Side-chain swaps in an antibody Fv against Cupriavidus PilT

The target is twitching motility protein PilT from Cupriavidus, or possibly one domain of it: MKVLLDTHIALWAALDSPQLPAAARQVIADPANEIFVSVVSLWEIGIKSAIGKLAMTATQASAIFDLCGYGSLDLSKQHPRTLDGLTLNADHKDPFDRMLVAQALSEGMTLLTSDAKMAGYHPVTRGV

The starting binder is an antibody Fv: VH: QVQLQESGPGLVKPSETLSLTCTVSGFLSELDFGHWVRQAPGKGLEWLGVIFDNGVTYYNTPFTSRLTISVDTSKNQFSLKLSSVTAADTAVYYCARGRLTPLAHWGQGTLVTVSS VL: EIVLTQSPDFQSVTPKEKVTITCRASQSIDYYLHWYQQKPDQSPKLLIKHASQLMSGIPSRFSGSGSGTDFTLTINSLEAEDAATYYCQQGLDLPLTFGQGTKLEIK

In silico complex, binder last:
């Protein structure tokens, strides 16, 4: 299946972080799955790096994701159009997370996440 | 168990190409990378570069013009070529495998001497 | 590139004593710091990954701590077999880099 990683899962998988859940590791390691990381995640990484919330830059993350063989998912017009049709929980306002859900829905992908709020957000998400 | 073994000539003439092969046995299907690391006599460890099984590479900056790393997945091998060698390239050369980091599995190392 | 500076470069130690080796990074590397042991004429051996995770088969007298820029490898009760050179290595950024090494000898 086609799997879109949320930003934390992507970083944890690429860097072999102990924070990566075992269930996520199994999905990512399965050769039957095509693994994707969105340019939206690179954008989030760049913002967090610039404000000192993340040590890794978007340039570094992009190079590492390429070395891992993860597919790149660009942002298209269809993705924000898909966002218009999503029902959003009042307590989940992260614009990056919202766009990742819209991208997964639009592209027929499963969004892999460790965030319980995001996992309950839409059937396209898979909580780990 | 993953096991690694370096092979190739132990003596290389100046200006020629150093060529080594790492043979991997017990390979398990994970997103593992092939690394080359060297250690000059009495010196510390120097990371040279990395290759993934799809052929994507990254080389340490001083070596970008001289270094080629390649992979042959059908033979479970990855290889190092370092061109235009000098005495400064005399070192023990290690191959290693693991995720991008850390380097979990190491070969025994092979000494390559650059001398006339 | 991220520079790792180890301290001390060399230490002569008495068996059963506690040994502390430090590694300082030139910029934050979060927890992406690994420790290796290299005995004479041997390849490096991974001891600790991600600052504090002891590898399987490594004696419990070894431990690691730290995050960000300052990291410590501790040997709580040194044994004769622990005489080796120890390297830290950062795994956050390419190129991967090693500290210069810390050589431990038995007094």
């Amino acid at each position: 299946m086609k799997v879109l990683l949320d930003t934390h899962i992507a970083l944890w998988a690429a860097l072999d972080s102990p924070q990566l859940p075992a269930a996520a590791r199994q999905v990512i390691a399965d050769p039957a799955n095509e693994i994707f990381v969105s340019v939206v995640s690179l954008w989030e990484i760049g913002i967090k790096s610039a404000i000192g919330k993340l040590a890794m830059t978007a340039t570094q993350a992009s190079a590492i994701f390429d070395l891992c063989g993860y597919g790149s998912l660009d942002l298209s017009k269809q993705h924000p159009r898909t966002l218009d049709g999503l029902t959003l929980n009042a307590d989940h306002k992260d614009p990056f997370d919202r766009m990742l859900v819209a991208q997964a829905l639009s592209e027929g992908m499963t969004l892999l996440t460790s965030d319980a709020k995001m996992a309950g957000y839409h059937p396209v998400t898979r909580g780990v | 168990q993953v096991q690694l073994q370096e092979s190739g000539p132990g003596l290389v003439k100046p200006s020629e190409t150093l060529s080594l092969t790492c043979t991997v046995s017990g390979f398990l299907s994970e997103l593992d990378f092939g690394h080359w690391v060297r250690q000059a006599p009495g010196k510390g460890l120097e990371w040279l570069g990395v290759i993934f099984d799809n052929g994507v590479t990254y080389y340490n900056t001083p070596f970008t013009s001289r270094l080629t790393i390649s992979v042959d997945t059908s033979k479970n091998q990855f290889s190092l070529k370092l061109s235009s060698v000098t005495a400064a390239d005399t070192a023990v050369y290690y191959c290693a495998r693991g995720r991008l980091t850390p380097l979990a599995h190491w070969g025994q190392g092979t000494l390559v001497t650059v001398s006339s | 590139e991220i520079v790792l500076t180890q301290s001390p470069d060399f230490q002569s130690v008495t068996p059963k004593e506690k040994v502390t080796i430090t590694c300082r990074a030139s910029q934050s590397i979060d927890y992406y710091l690994h420790w290796y042991q290299q005995k004479p004429d041997q390849s490096p051996k991974l001891l600790i990954k991600h600052a504090s995770q002891l590898m399987s088969g490594i004696p419990s007298r070894f431990s690691g701590s730290g995050s960000g820029t300052d990291f410590t490898l501790t040997i709580n009760s040194l044994e004769a077999e622990d005489a080796a050179t120890y390297y830290c290595q950062q795994g956050l950024d390419l190129p991967l880099t090693f500290g210069q090494g810390t050589k431990l000898e038995i007094k």

Binder residues carry the prefix VH or VL and are numbered sequentially along each chain, while unprefixed residues belong to the target. At the start, VH gathers hydrophobic side chains around L67, on a helix that also carries Q60, I64 and C68. VL reaches that helix too, and covers the stretch from L15 to P18, where both chains meet D16.

All structures and outcomes come from computer prediction, and none has been checked by experiment. Each mutant is built on, and compared with, the best design so far, called the incumbent.

Problem: What does VH F52N, in CDR-H2, do?

Solution: The modelled interaction gets much stronger, and the mutant becomes the incumbent. Phenylalanine lies against L67, C68 and G69, whereas asparagine hydrogen-bonds to the L67 backbone. Elsewhere, VH Y58 picks up A63 and VL Y32 picks up S17, while VH L100 and VL L94 leave L67. Helix ends often expose backbone groups, which may explain why a small amide suits this spot.

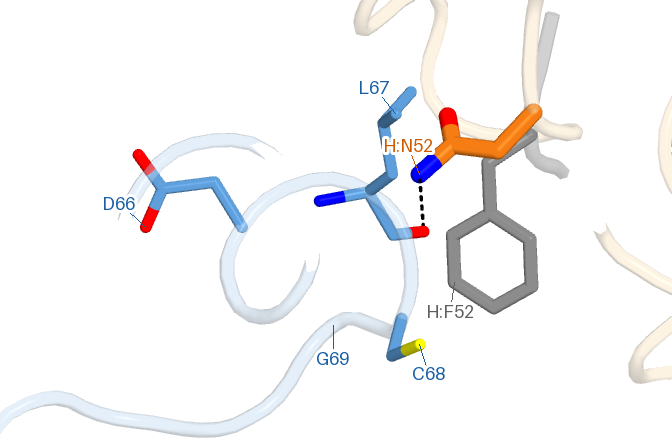
VH F52N beside D66, L67, C68 and G69, with the old side chain gray, the new one orange and target residues blue. Throughout, dashed lines are the polar contacts of just the one model drawn; some don't hold up in repeat predictions, and the text doesn't count them.

Problem: How does VL L92K+L94Y, in CDR-L3, compare?

Solution: It ranks far worse and is dropped. In the incumbent, VL L92 grazes L15, A55, M56 and I64, while VL L94 rests on I64 and hydrogen-bonds through its backbone to Q60. The mutant cannot be placed reliably on the target. A charge in nonpolar surroundings or an oversized ring could be responsible.

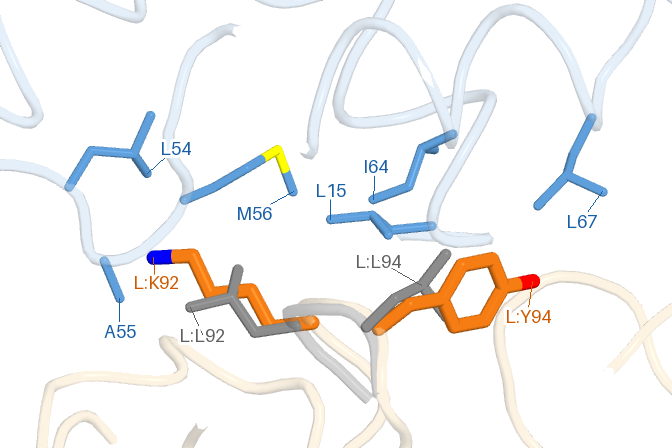
VL L92K+L94Y overlaid on the incumbent's pose, near L15, A55, M56, I64 and L67.

Problem: What follows from VH Y58G+R99T, in CDR-H2 and CDR-H3?

Solution: The mutant is predicted to bind far worse, so the incumbent stays. Before the swaps, VH Y58 touches A63, and VH R99 lies against D16, though near the like charge of R25. Afterward there is no dependable pose. Shortening both side chains plausibly costs more in contact than it saves in repulsion.

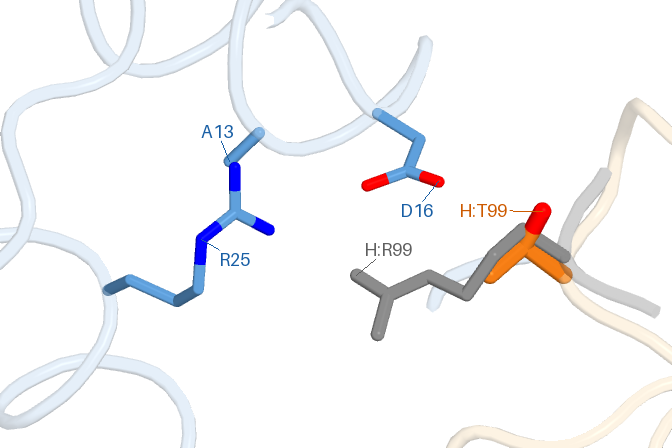
VH R99T with A13, D16 and R25.

Problem: Where does VH N52Y + VL Y31H, in CDR-H2 and CDR-L1, rank?

Solution: It comes out behind in the prediction and is set aside. VH Y52 covers L67, C68 and G69, trading the hydrogen bond to the L67 backbone for one to that of C68. VL H31 still touches P18 but lacks tyrosine's hydrogen bonds to S17 and Q19. From this mutant alone, either swap could be at fault.

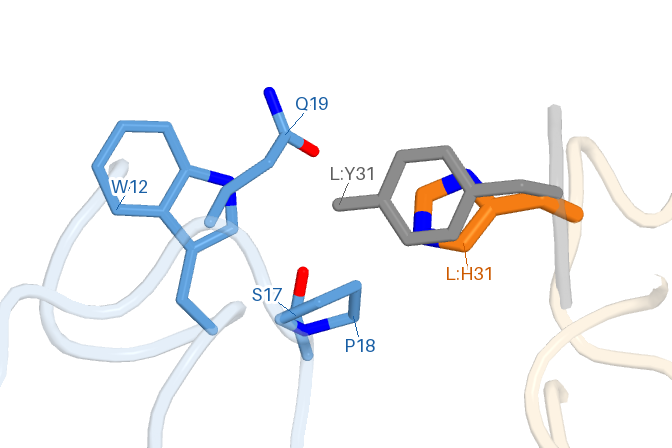
VL Y31H with W12, S17, P18 and Q19.

Problem: What happens with VL Y31V alone?

Solution: The ranking is about level, and the incumbent is retained. Valine keeps the P18 contact and gives up the bonds to S17 and Q19. Those bonds therefore seem dispensable, which makes VH N52Y the likelier cause of the previous loss.

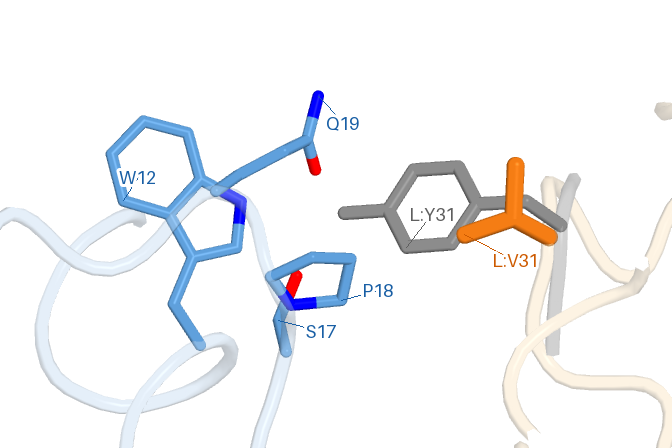
VL Y31V with W12, S17, P18 and Q19.

Problem: What comes of VL Y32M+L94Y, in CDR-L1 and CDR-L3?

Solution: The mutant is far inferior by the score and is discarded. It replaces the ring that lies on L15 and S17 and the leucine that meets I64, and its placement becomes uncertain. Both mutants containing VL L94Y fare badly, casting suspicion on that swap, although it is never tested alone.

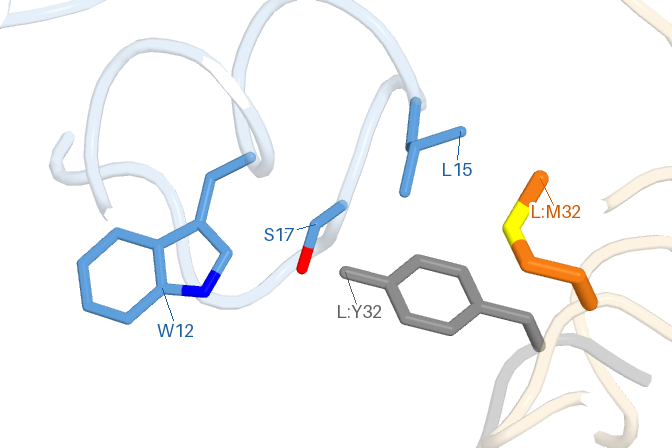
VL Y32M with W12, L15 and S17.

Problem: How does VL Q53G, in CDR-L2, fare?

Solution: Predicted binding is essentially unchanged, and the swap is not kept. Glutamine only brushes P18, and glycine makes no lasting contact. Among other shifts, VH Y58 and VH L100 gain L67, while VL Y32 loses S17. The glutamine side chain appears to contribute little.

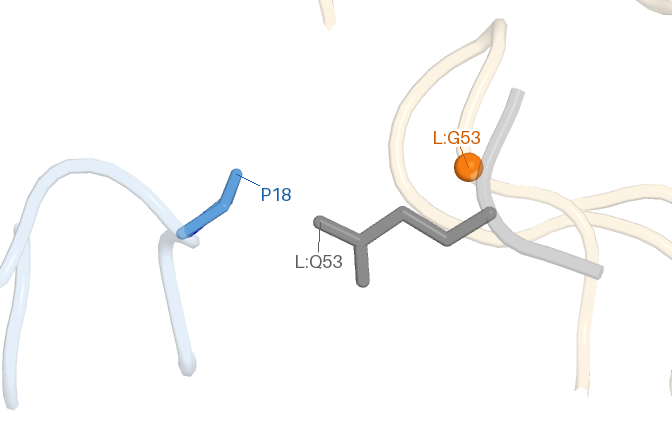
VL Q53G beside P18.

Problem: What is the effect of VH V50F, in CDR-H2?

Solution: The modelled interaction gets much weaker, so valine stays. VH V50 sits against L67, and with phenylalanine there the prediction finds no convincing complex. Both side chains are hydrophobic, so the likely difficulty is that the ring lacks room.

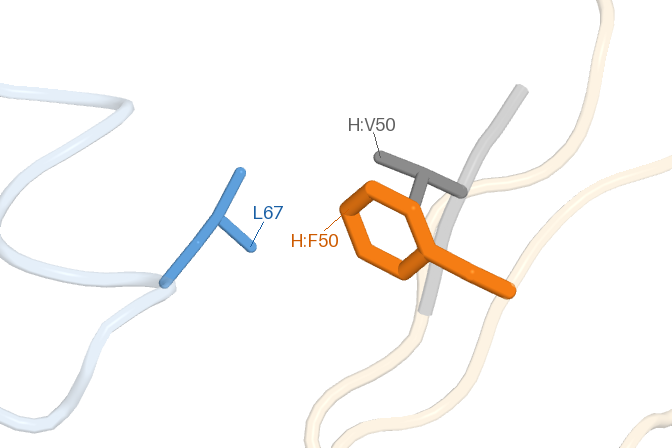
VH V50F beside L67.

Problem: How does VH V50Y+R99S + VL D93S compare?

Solution: It falls far behind in the prediction and is rejected. The swaps alter the valine on L67, the arginine on D16 and the CDR-L3 aspartate that hydrogen-bonds to Q60, and no reliable pose emerges. A ring at VH 50 may be explanation enough, given the phenylalanine result, but the serines could contribute.

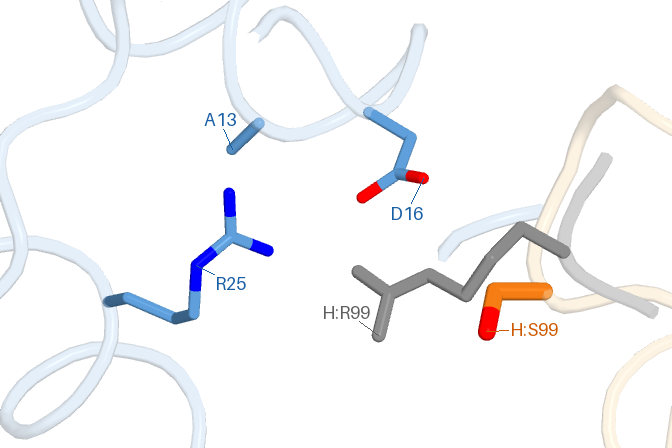
VH R99S overlaid on the incumbent's pose, near A13, D16 and R25.

Problem: What does VH E30H+P102Y, in CDR-H1 and CDR-H3, do?

Solution: It ranks better and takes over as the incumbent. Glutamate has no persistent partner on the target, whereas VH H30 lies against A29 and P31 and hydrogen-bonds to the A29 backbone. Proline only skims D16, whereas VH Y102 rests on it and forms a hydrogen bond. VH L31 also gains A29, and VH L100 regains L67. Both swaps put nearly idle positions to work, so either or both may account for the gain.

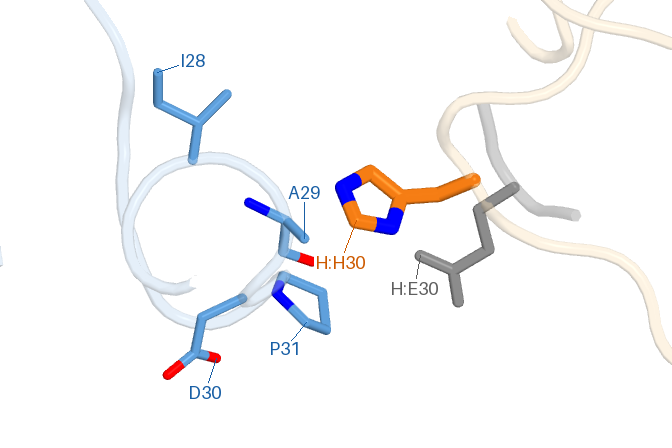
VH E30H with I28, A29, D30 and P31.

Problem: Where does VH F33W+L100M, in the same two loops, rank?

Solution: This mutant is predicted to bind worse and is not kept. Tryptophan retains phenylalanine's contact with L67 but loses C68, while methionine touches I64 and L67 just as leucine does. VL gains some contacts, but VH H30 loses P31 and its bond to A29, and VH L31 leaves A29. The larger ring may unsettle CDR-H1, although methionine cannot be cleared.

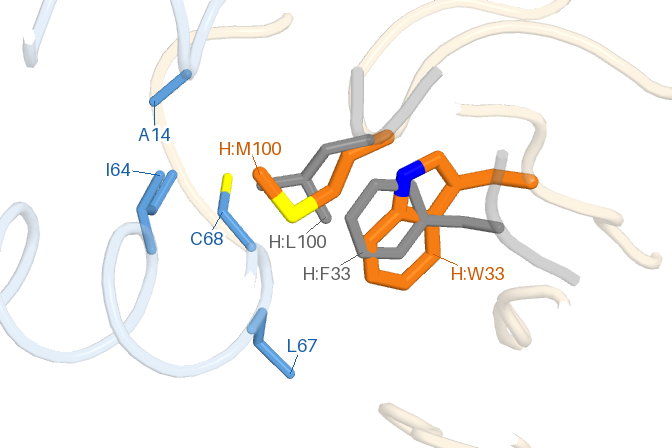
VH F33W+L100M with A14, I64, L67 and C68.

Problem: What follows from VH F33H + VL Y31I+D93L?

Solution: It comes out ahead in the prediction and becomes the incumbent. VH H33 exchanges packing against L67 and C68 for a hydrogen bond to the L67 backbone, echoing VH N52. VL I31 keeps only P18, as valine does there. VL L93 gives up aspartate's hydrogen bond to Q60 but lies against both Q60 and M56, and VL H50 gains a bond to the L15 backbone. Polar contact at the helix end and nonpolar contact with M56 are both plausible benefits, but neither is isolated.

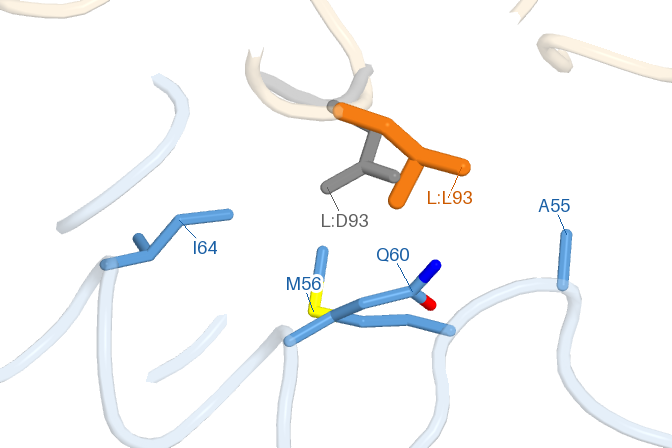
VL D93L with A55, M56, Q60 and I64.

Problem: What is the effect of VH N52W?

Solution: The modelled interaction gets weaker, so asparagine remains. Tryptophan lies on L67 and G69 without the hydrogen bond to the L67 backbone. As with phenylalanine and tyrosine, ring packing seems a poor substitute for that bond.

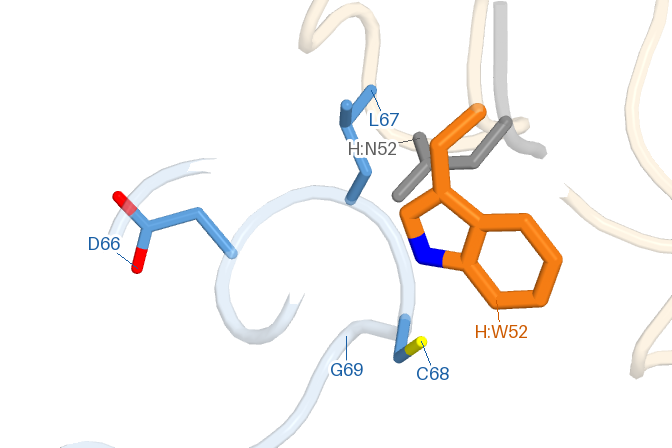
VH N52W with D66, L67, C68 and G69.

Problem: How does VH H30F+T57I + VL H50N fare?

Solution: It is about even by the score, and the incumbent stands. VH F30 loses the bond to the A29 backbone but spreads over A29, D30 and P31. In CDR-H2, VH 57 hardly reaches L67 with either side chain. In CDR-L2, VL N50 keeps P18 and the bond to the D16 backbone, but loses the L15 bond and the packing on D16. The swaps may each be neutral or may offset one another.

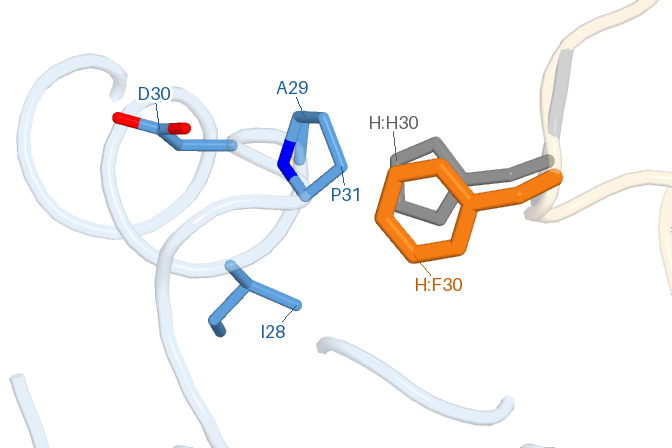
VH H30F with I28, A29, D30 and P31.

The best design overall carries VH E30H+F33H+F52N+P102Y + VL Y31I+D93L. It ranks far better than the start and has a confidently predicted interface. Its sequence is: VH: QVQLQESGPGLVKPSETLSLTCTVSGFLSHLDHGHWVRQAPGKGLEWLGVINDNGVTYYNTPFTSRLTISVDTSKNQFSLKLSSVTAADTAVYYCARGRLTYLAHWGQGTLVTVSS VL: EIVLTQSPDFQSVTPKEKVTITCRASQSIDIYLHWYQQKPDQSPKLLIKHASQLMSGIPSRFSGSGSGTDFTLTINSLEAEDAATYYCQQGLLLPLTFGQGTKLEIK

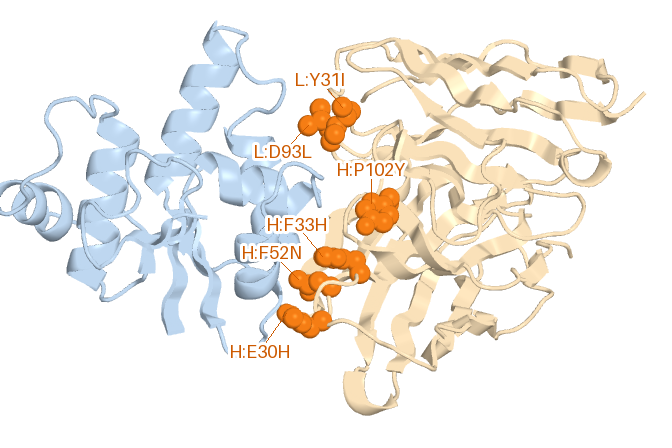
The final complex, with the target pale blue, the binder pale orange and side chains that differ from the start as orange spheres.

Against this target, the predictions favor a binder that engages L67 in two ways. VH V50, V56, Y58 and L100 pack around it, while compact polar side chains at VH 52 and VH 33 hydrogen-bond to its backbone, with the clearest evidence for asparagine at VH 52. Nearby, leucines at VL 93 and VL 94 cover M56, Q60 and I64.

Around D16, the favored design offers positive charge from VH R99 and framework residue VL K49, and hydrogen bonds from VH Y102 and VL H50. VL Y32 covers L15 and S17, and a ring at VH 30 extends the interface to A29 and P31. VL 31 and VL 53 appear tolerant of smaller side chains.

The predictions disfavor large aromatic rings at VH 50 and VH 52. On evidence from combined swaps only, they also caution against tryptophan at VH 33, tyrosine at VL 94 and shortening VH R99.